# Minibinder edits against an Actinoplanes AbfB domain-containing protein

The target is an AbfB domain-containing protein from Actinoplanes.

Target sequence: MSLSSANAAGRYVTAPGGYVLLTAVGPDDPVAARRQATFQVVAGLNDRTCFSFRSADGRYLRHASWRLRLNPSDGSALFRGDATFCPQAGQPAGSVLLESSNYPGWFLRHRGDELWVDQFDGSPGFRADGSFLVRPALAD

Starting minibinder: MRRRRAGAFFRDYSPEEREEIRRELVRIKRREGDGFSSQAALLRYLKRYYPEDTLEIIAWLNEQ

Backbone model:
Amino acid sequence: MSLSSANAAGRYVTAPGGYVLLTAVGPDDPVAARRQATFQVVAGLNDRTCFSFRSADGRYLRHASWRLRLNPSDGSALFRGDATFCPQAGQPAGSVLLESSNYPGWFLRHRGDELWVDQFDGSPGFRADGSFLVRPALAD
Amino acid sequence: MRRRRAGAFFRDYSPEEREEIRRELVRIKRREGDGFSSQAALLRYLKRYYPEDTLEIIAWLNEQ
């Protein structure tokens, strides 16, 4: 599956390397680019009622120093917590907010093209930046 | 709760089960209106009855 920004049309959570970016991706882009926006949703490593996002090469979306990254699991409780996200309803239909399992009240949001986990401040702007449309995989 | 692989929704759900999910969305929209309330209610329904497939079902509904 893929996650697109609800307030930045056509821009997806992508992991071209160890850092995650919000990047324009379309169906005409190369397979490699579309794969960088493709994740498997699995039972949350820290909480089976939540979710983790696994790339095809076995790495996970996780926060570290509040920035979203794509890293291999080291098996630690810290990593499991960093890599587990609990959905709440987003603003537009079909979108979710993604709450950190190990920092309740902190949510994935974009800051321009960077992806961060930030404390929810109650503002409509935060909700907009934190709302991700859940979409089918762009590749595979 | 049975273990499920990510992406199992289309392989494990009959057309009848998928249609039941769509009907429940219609019921939720009638009850809550089109907006945040219906989205929150849909998420609660999916987490309760389809906990492992919640996000995949949302992705499928978004393409309908």

All structures here are computer models, and the binding effects are predicted from them rather than measured.

## Trial 1: R3→K and L55→R

Binder R3 is a loop residue with no lasting target contact, while L55, in helix 3, packs against target V41, F51, F53, P87 and V134. Together the edits give a large predicted loss, and the variant has no reliable binding pose. The likelier cause is R55, which brings a charge into a hydrophobic patch, although the edits are not separated.

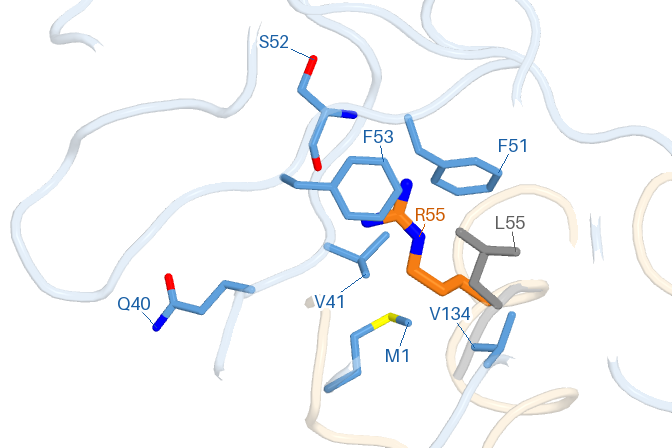
L55→R laid onto the earlier pose near target V41, F51, F53 and V134, with the old side chain gray, the new one orange and target residues blue. Only one of the repeated predictions is pictured each time, with dashes for its possible hydrogen bonds; the text follows the consensus of the predictions, so the two can differ.

## Trial 2: L55→Y

The same binder leucine, which rests on target V41, F51, F53 and their neighbors, becomes tyrosine. This edit is predicted to destabilize the complex severely, leaving its geometry uncertain. The patch probably cannot accommodate a rigid ring tipped with a hydroxyl group.

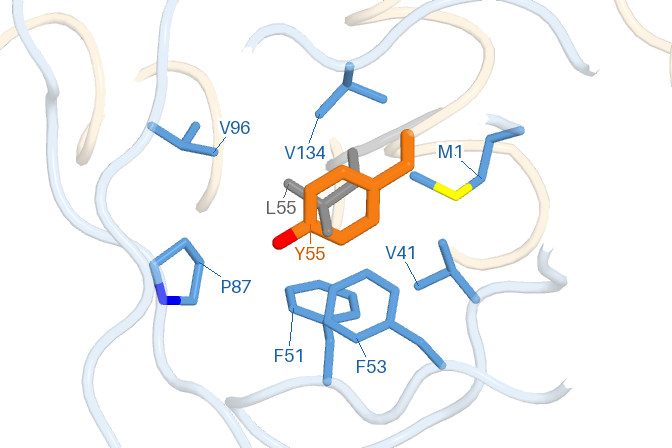
L55→Y with target V41, F51, F53, V96 and V134.

## Trial 3: F36→Y and A59→Y

Binder F36, in helix 2, lies against target A89, and A59, in helix 3, touches target V134 and R135. The pair produces a predicted loss, with no dependable placement of the binder. Either the added hydroxyl at 36 or the much greater bulk at 59 could be responsible.

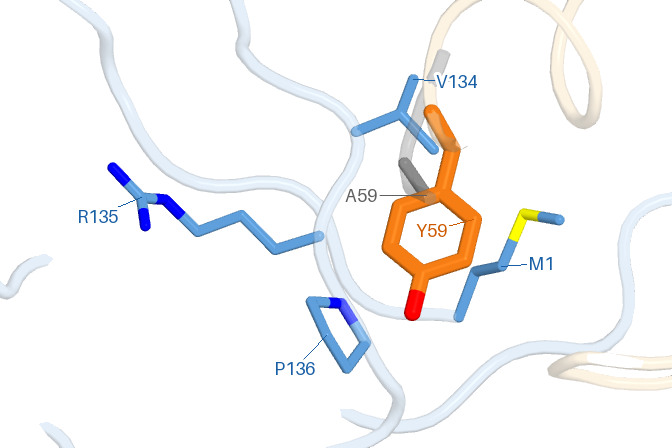
A59→Y with target M1, V134, R135 and P136.

## Trial 4: P51→K, T54→V, L55→A and N62→Y

Binder P51 grazes target F51, T54 packs against that same ring, and L55 fills the hydrophobic patch. Binder N62 hydrogen-bonds to the backbone of target G94 and V134. The combination is predicted to destabilize the complex greatly, and no trustworthy pose emerges. Alanine would leave the patch underfilled, and tyrosine lacks the amide that makes those hydrogen bonds, but the blame cannot be apportioned.

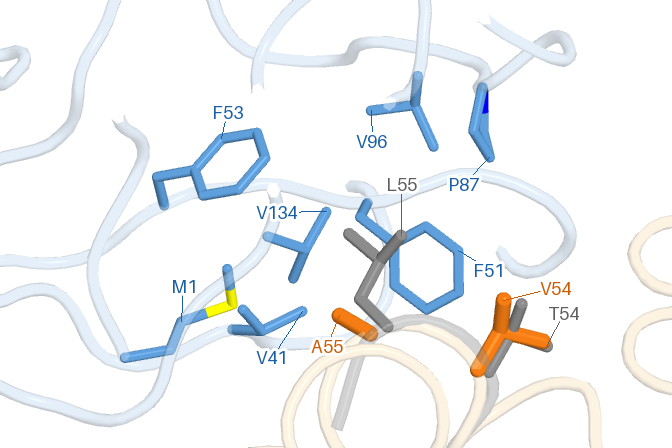
L55→A and T54→V laid onto the earlier pose near target V41, F51, F53 and P87.

## Trial 5: E32→F and A41→D

Neither binder E32, in helix 1, nor A41, in helix 2, touches the target consistently. The result is a predicted loss. The new residues also stay off the interface, so contacts do not explain it. Aspartate favors helices less than alanine does and might unsettle helix 2.

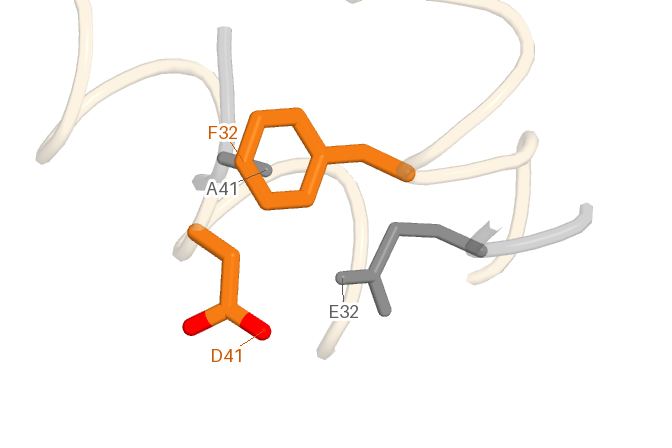
E32→F and A41→D, with the old binder laid onto the new pose and no target residue close enough to draw.

## Trial 6: A59→L

Binder A59 offers only a methyl group to target V134 and R135. Leucine here is predicted to stabilize the complex, and the variant becomes the current lead.

L59 keeps both contacts and also reaches target M1 and P136, probably filling space that alanine leaves open. The surrounding interface shifts too. Binder L43 gains target A89, binder P51 gains target T49, and binder L55 exchanges target P87 and V134 for V96. The salt bridge between binder E63 and target R135 disappears, so the gain does not depend on it.

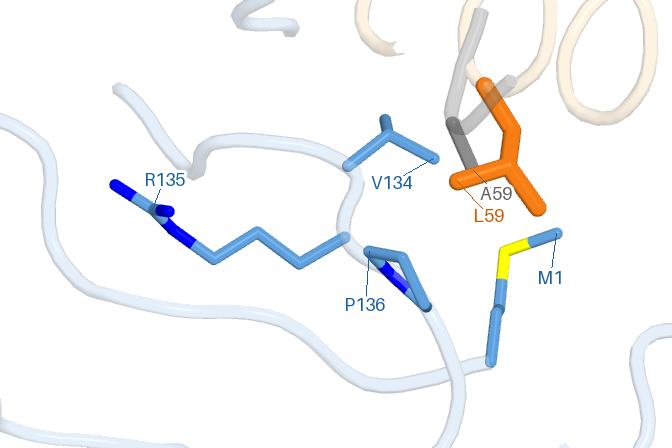
A59→L with target M1, V134, R135 and P136.

## Trial 7: K47→D

In the current lead, binder K47 extends from helix 2 to hydrogen-bond with the backbone of target P87. Aspartate brings a large predicted loss and no well-defined complex. Lysine can donate a hydrogen bond to the proline's carbonyl oxygen, whereas a short, negative side chain cannot and may repel it.

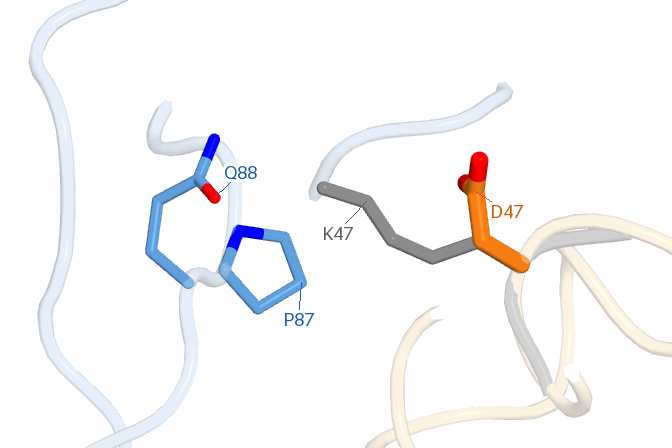
K47→D laid onto the earlier pose near target P87 and Q88.

## Trial 8: Q39→S, A41→D, T54→A and L59→G

Binder Q39 packs on target A93 and hydrogen-bonds to its backbone, while binder A41 makes no regular contact. Binder T54 touches target F51, and L59 covers target M1 and V134 through P136. These edits are predicted to destabilize the complex sharply, and the binder's position becomes uncertain. The interface side chains all shrink, and glycine and aspartate may weaken their helices, so several causes are plausible.

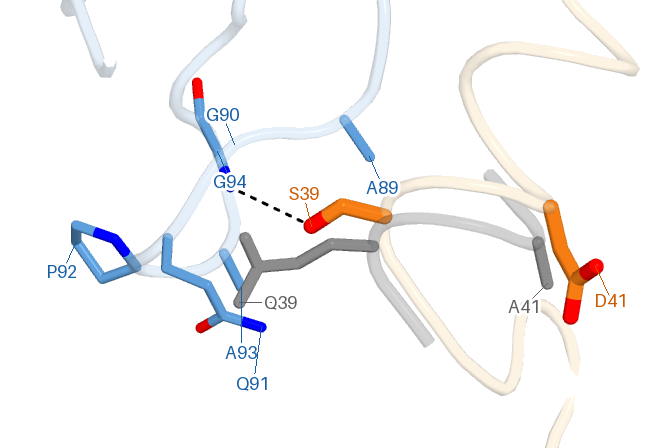
Q39→S and A41→D beside the target stretch from A89 to G94.

## Trial 9: L43→V

Binder L43, in helix 2, lies across target P87, Q88 and A89. Although valine is also hydrophobic, the predicted loss is large and no reliable pose remains. Valine is shorter and branches next to the backbone, so it probably reaches this strand poorly while also being less suited to a helix.

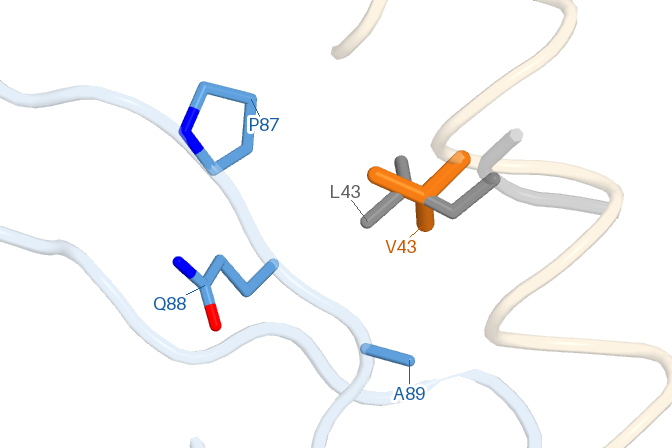
L43→V with target P87, Q88 and A89.

## Trial 10: V26→A, A40→E, E52→Q and L55→M

Binder V26 is off the interface in helix 1, A40 just brushes target A89, and E52 forms a salt bridge with target R48. Binder L55 now contacts target M1, V41, F51, F53 and V96. The set yields a predicted gain, and all its edits pass into the current lead.

M55 retains the leucine's contacts and adds target V134. Binder E40 packs on target A89, Q52 only skims target R48 and F51, and A26 stays away from the target. Binder K47 gains packing on target P87, while binder P51 loses its packing on target T49. Methionine's flexible, nonpolar chain may fit the patch in a way that arginine, tyrosine and alanine cannot, but no single edit can be credited.

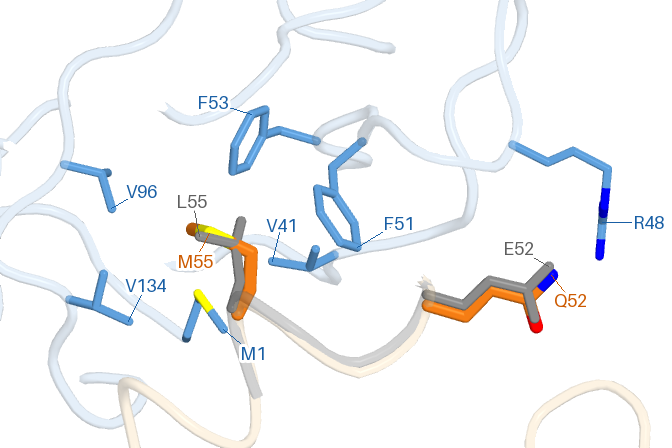
L55→M and E52→Q with target V41, R48, F51, F53 and V134.

## Trial 11: F36→H and P51→E

Binder F36 now lies along target A89, G90 and Q91, and binder P51 lightly touches target T49 and F51. The pair is predicted to destabilize the complex substantially, with no convincing pose. Histidine may cover this stretch less well than phenylalanine, a preference for a nonpolar ring that would also fit the tyrosine result in trial 3. Losing the proline could equally alter the loop before helix 3.

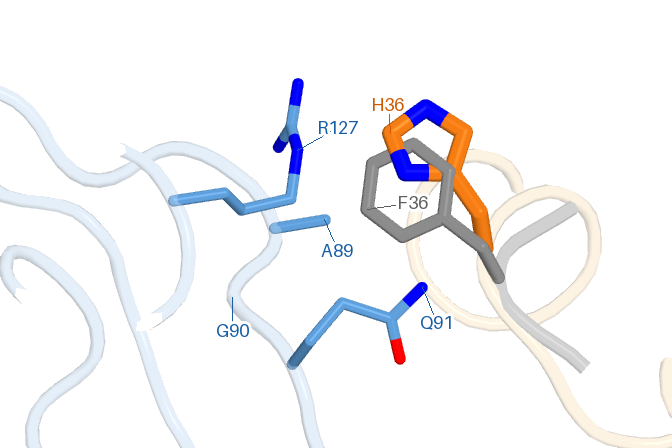
F36→H laid onto the earlier pose near target A89, G90 and Q91.

## Trial 12: F9→R and R11→A

Binder F9 and R11 sit in the N-terminal loop, and neither makes persistent contact with the target. Changing them is predicted to stabilize the complex, and both edits join the current lead. R9 and A11 remain off the interface, so the contacts offer no explanation. Any benefit is presumably indirect, perhaps through the binder's own conformation.

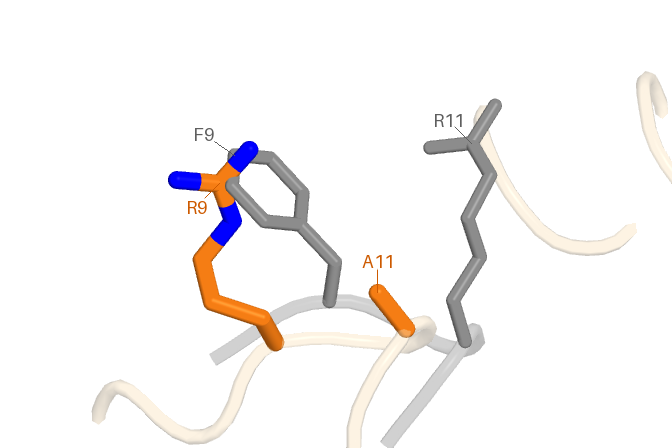
F9→R and R11→A, with no target residue close enough to draw.

## Trial 13: S37→D and T54→V

Binder S37, in helix 2, has no regular target contact, and T54 rests against target F51. Predicted stability is essentially unchanged, so the current lead stands. D37 stays clear of the target, and V54 keeps the contact with target F51, as might be expected from its similar shape.

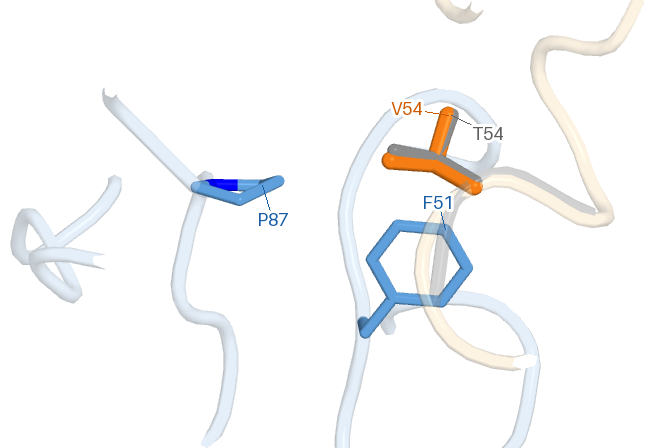
T54→V with target F51 and P87.

## Trial 14: T54→V

Here the binder threonine beside target F51 is changed on its own. The edit is predicted to be neutral and is not kept. Valine again packs on the ring, suggesting that the threonine hydroxyl contributes little. It also makes T54→V an unlikely cause of the loss in trial 4, although that trial uses an earlier design.

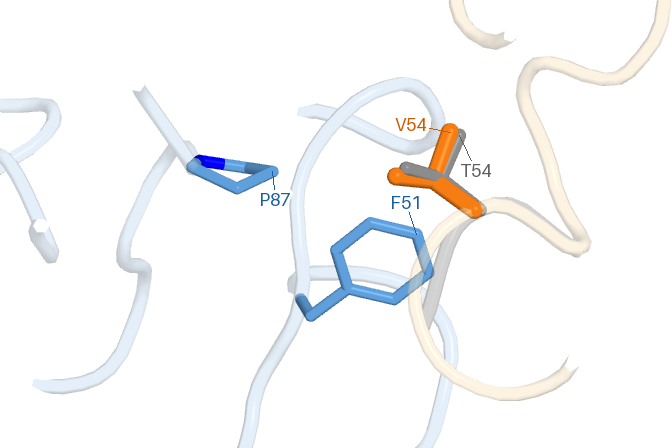
T54→V alone, with target F51 and P87.

## Trial 15: K47→Y and E56→D

Binder K47 both packs on target P87 and hydrogen-bonds to its backbone, whereas binder E56 only grazes target M1. A large predicted loss follows, and the binder has no reliable placement. A rigid tyrosine probably cannot reproduce lysine's approach to the carbonyl, though aspartate in helix 3 may also contribute.

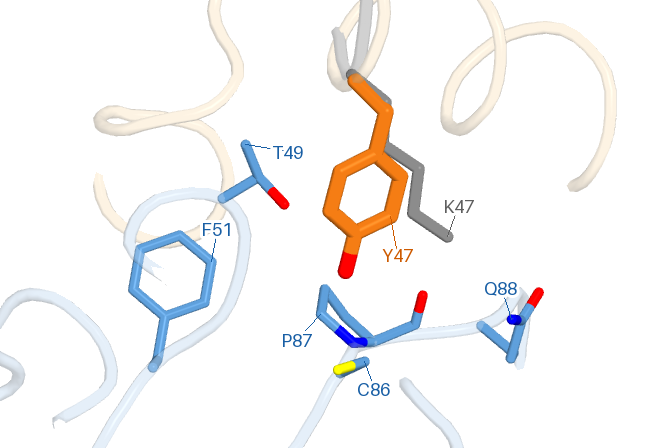
K47→Y laid onto the earlier pose near target F51, P87 and Q88.

## Trial 16: E56→K and L59→F

Binder E56 has only its slight contact with target M1, while L59 sits against target M1, V134, R135 and P136. The edits are predicted to destabilize the complex markedly, leaving the pose unresolved. Together with the tyrosine in trial 3, this suggests that an aromatic ring fits position 59 less well than leucine. Neither ring is tested alone, however, and the charge reversal at 56 may matter.

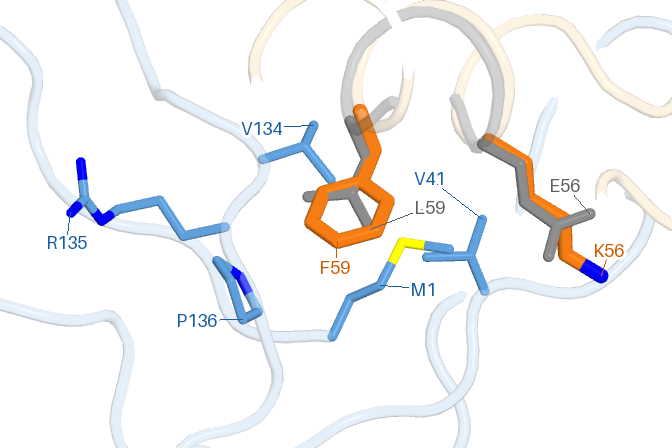
L59→F and E56→K with target M1, V134, R135 and P136.

## Trial 17: K47→Q and E63→G

Binder K47 holds the backbone of target P87, and E63, near the end of helix 3, packs on target P136. The predicted loss is large, and no dependable complex forms in the model. Glutamine can donate a hydrogen bond but is shorter than lysine and uncharged, which may be insufficient here. Glycine also removes the side chain at 63 and may fray the helix, so the cause remains ambiguous.

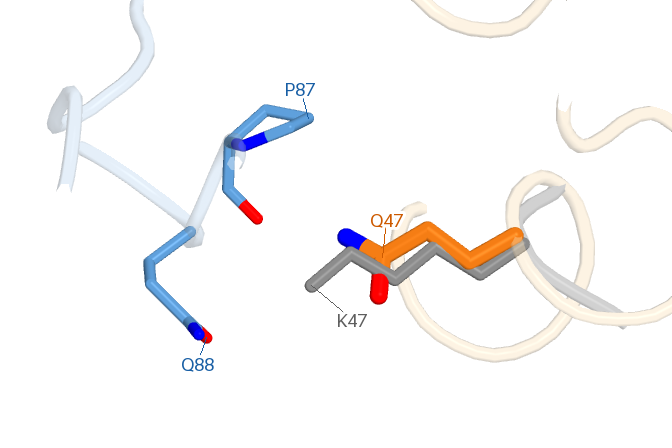
K47→Q laid onto the earlier pose near target P87 and Q88.

## Trial 18: E32→F

Binder E32, which lies off the interface, is now changed alone. There is no appreciable predicted gain or loss, and the current lead is retained. F32 makes no lasting target contact, although binder P51 regains its packing on target T49. This points toward A41→D as the source of the loss in trial 5, with the caveat that the surrounding sequence differs.

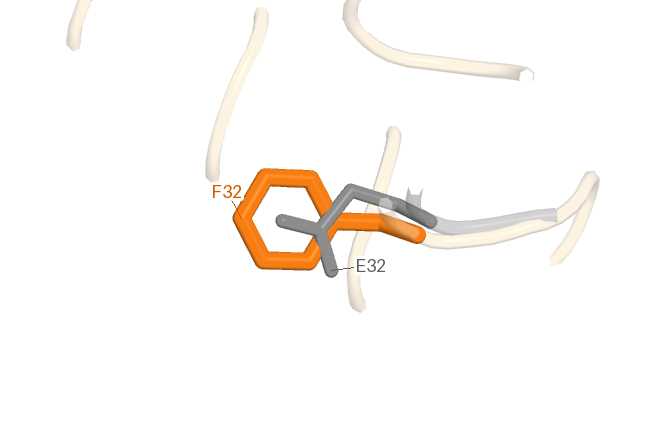
E32→F, with no target residue close enough to draw.

## Trial 19: I58→S

Binder I58, in helix 3, packs against target G94 and V134. Serine is predicted to destabilize the complex severely, and the binding pose is no longer well defined. A small polar side chain probably leaves a gap where isoleucine buries nonpolar surface.

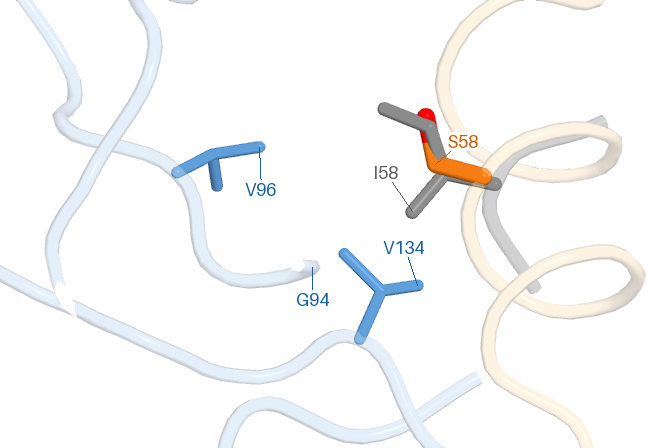
I58→S with target G94, V96 and V134.

## Final design

The best design is the lead from trial 12, which carries F9→R, R11→A, V26→A, A40→E, E52→Q, L55→M and A59→L. It shows a large predicted gain over the starting minibinder, and its interface is modelled with confidence.

Final sequence: MRRRRAGARFADYSPEEREEIRRELARIKRREGDGFSSQEALLRYLKRYYPQDTMEIILWLNEQ

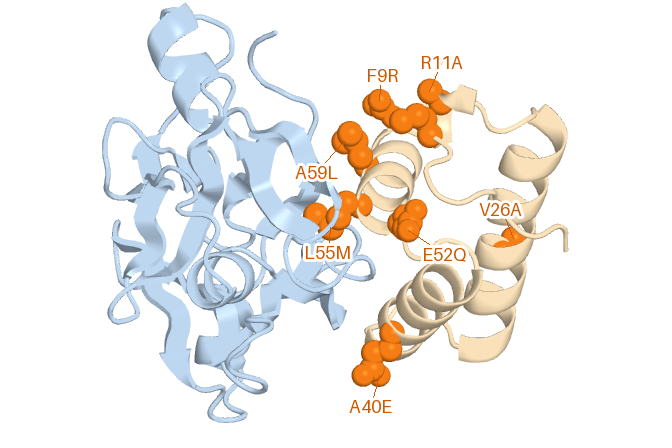
The whole final complex, with the target pale blue, the binder pale orange and the side chains that differ from the start as orange spheres.

## What the predictions favor at this site

The predictions favor a helix 3 that presents nonpolar, non-aromatic side chains to the target's hydrophobic surface. Binder position 55 takes methionine or leucine against target V41, F51, F53 and V96. Position 58 suits isoleucine against target G94 and V134, and position 59 does better with leucine than alanine against target M1 and V134 through P136. Either threonine or valine serves at 54, beside target F51.

On helix 2, the favored residues are phenylalanine at 36 and leucine at 43, which together cover the target stretch from Q88 to Q91. Binder Q39 and E40 add packing on target A93 and A89.

The hydrogen bonds that persist go to the target's backbone, from binder K47 to target P87 and from binder N62 to target G94 and V134. Both residues are worth keeping, though the evidence is stronger for the lysine. The salt bridges to target R48 and R135 appear dispensable, since each is lost in a trial with a predicted gain.

The clearest changes to avoid are tyrosine at binder position 55, valine at 43, aspartate at 47 and serine at 58. Combined edits also argue, less firmly, against a charged or very small residue at 55, an aromatic ring or glycine at 59, a more polar ring at 36 and aspartate at 41.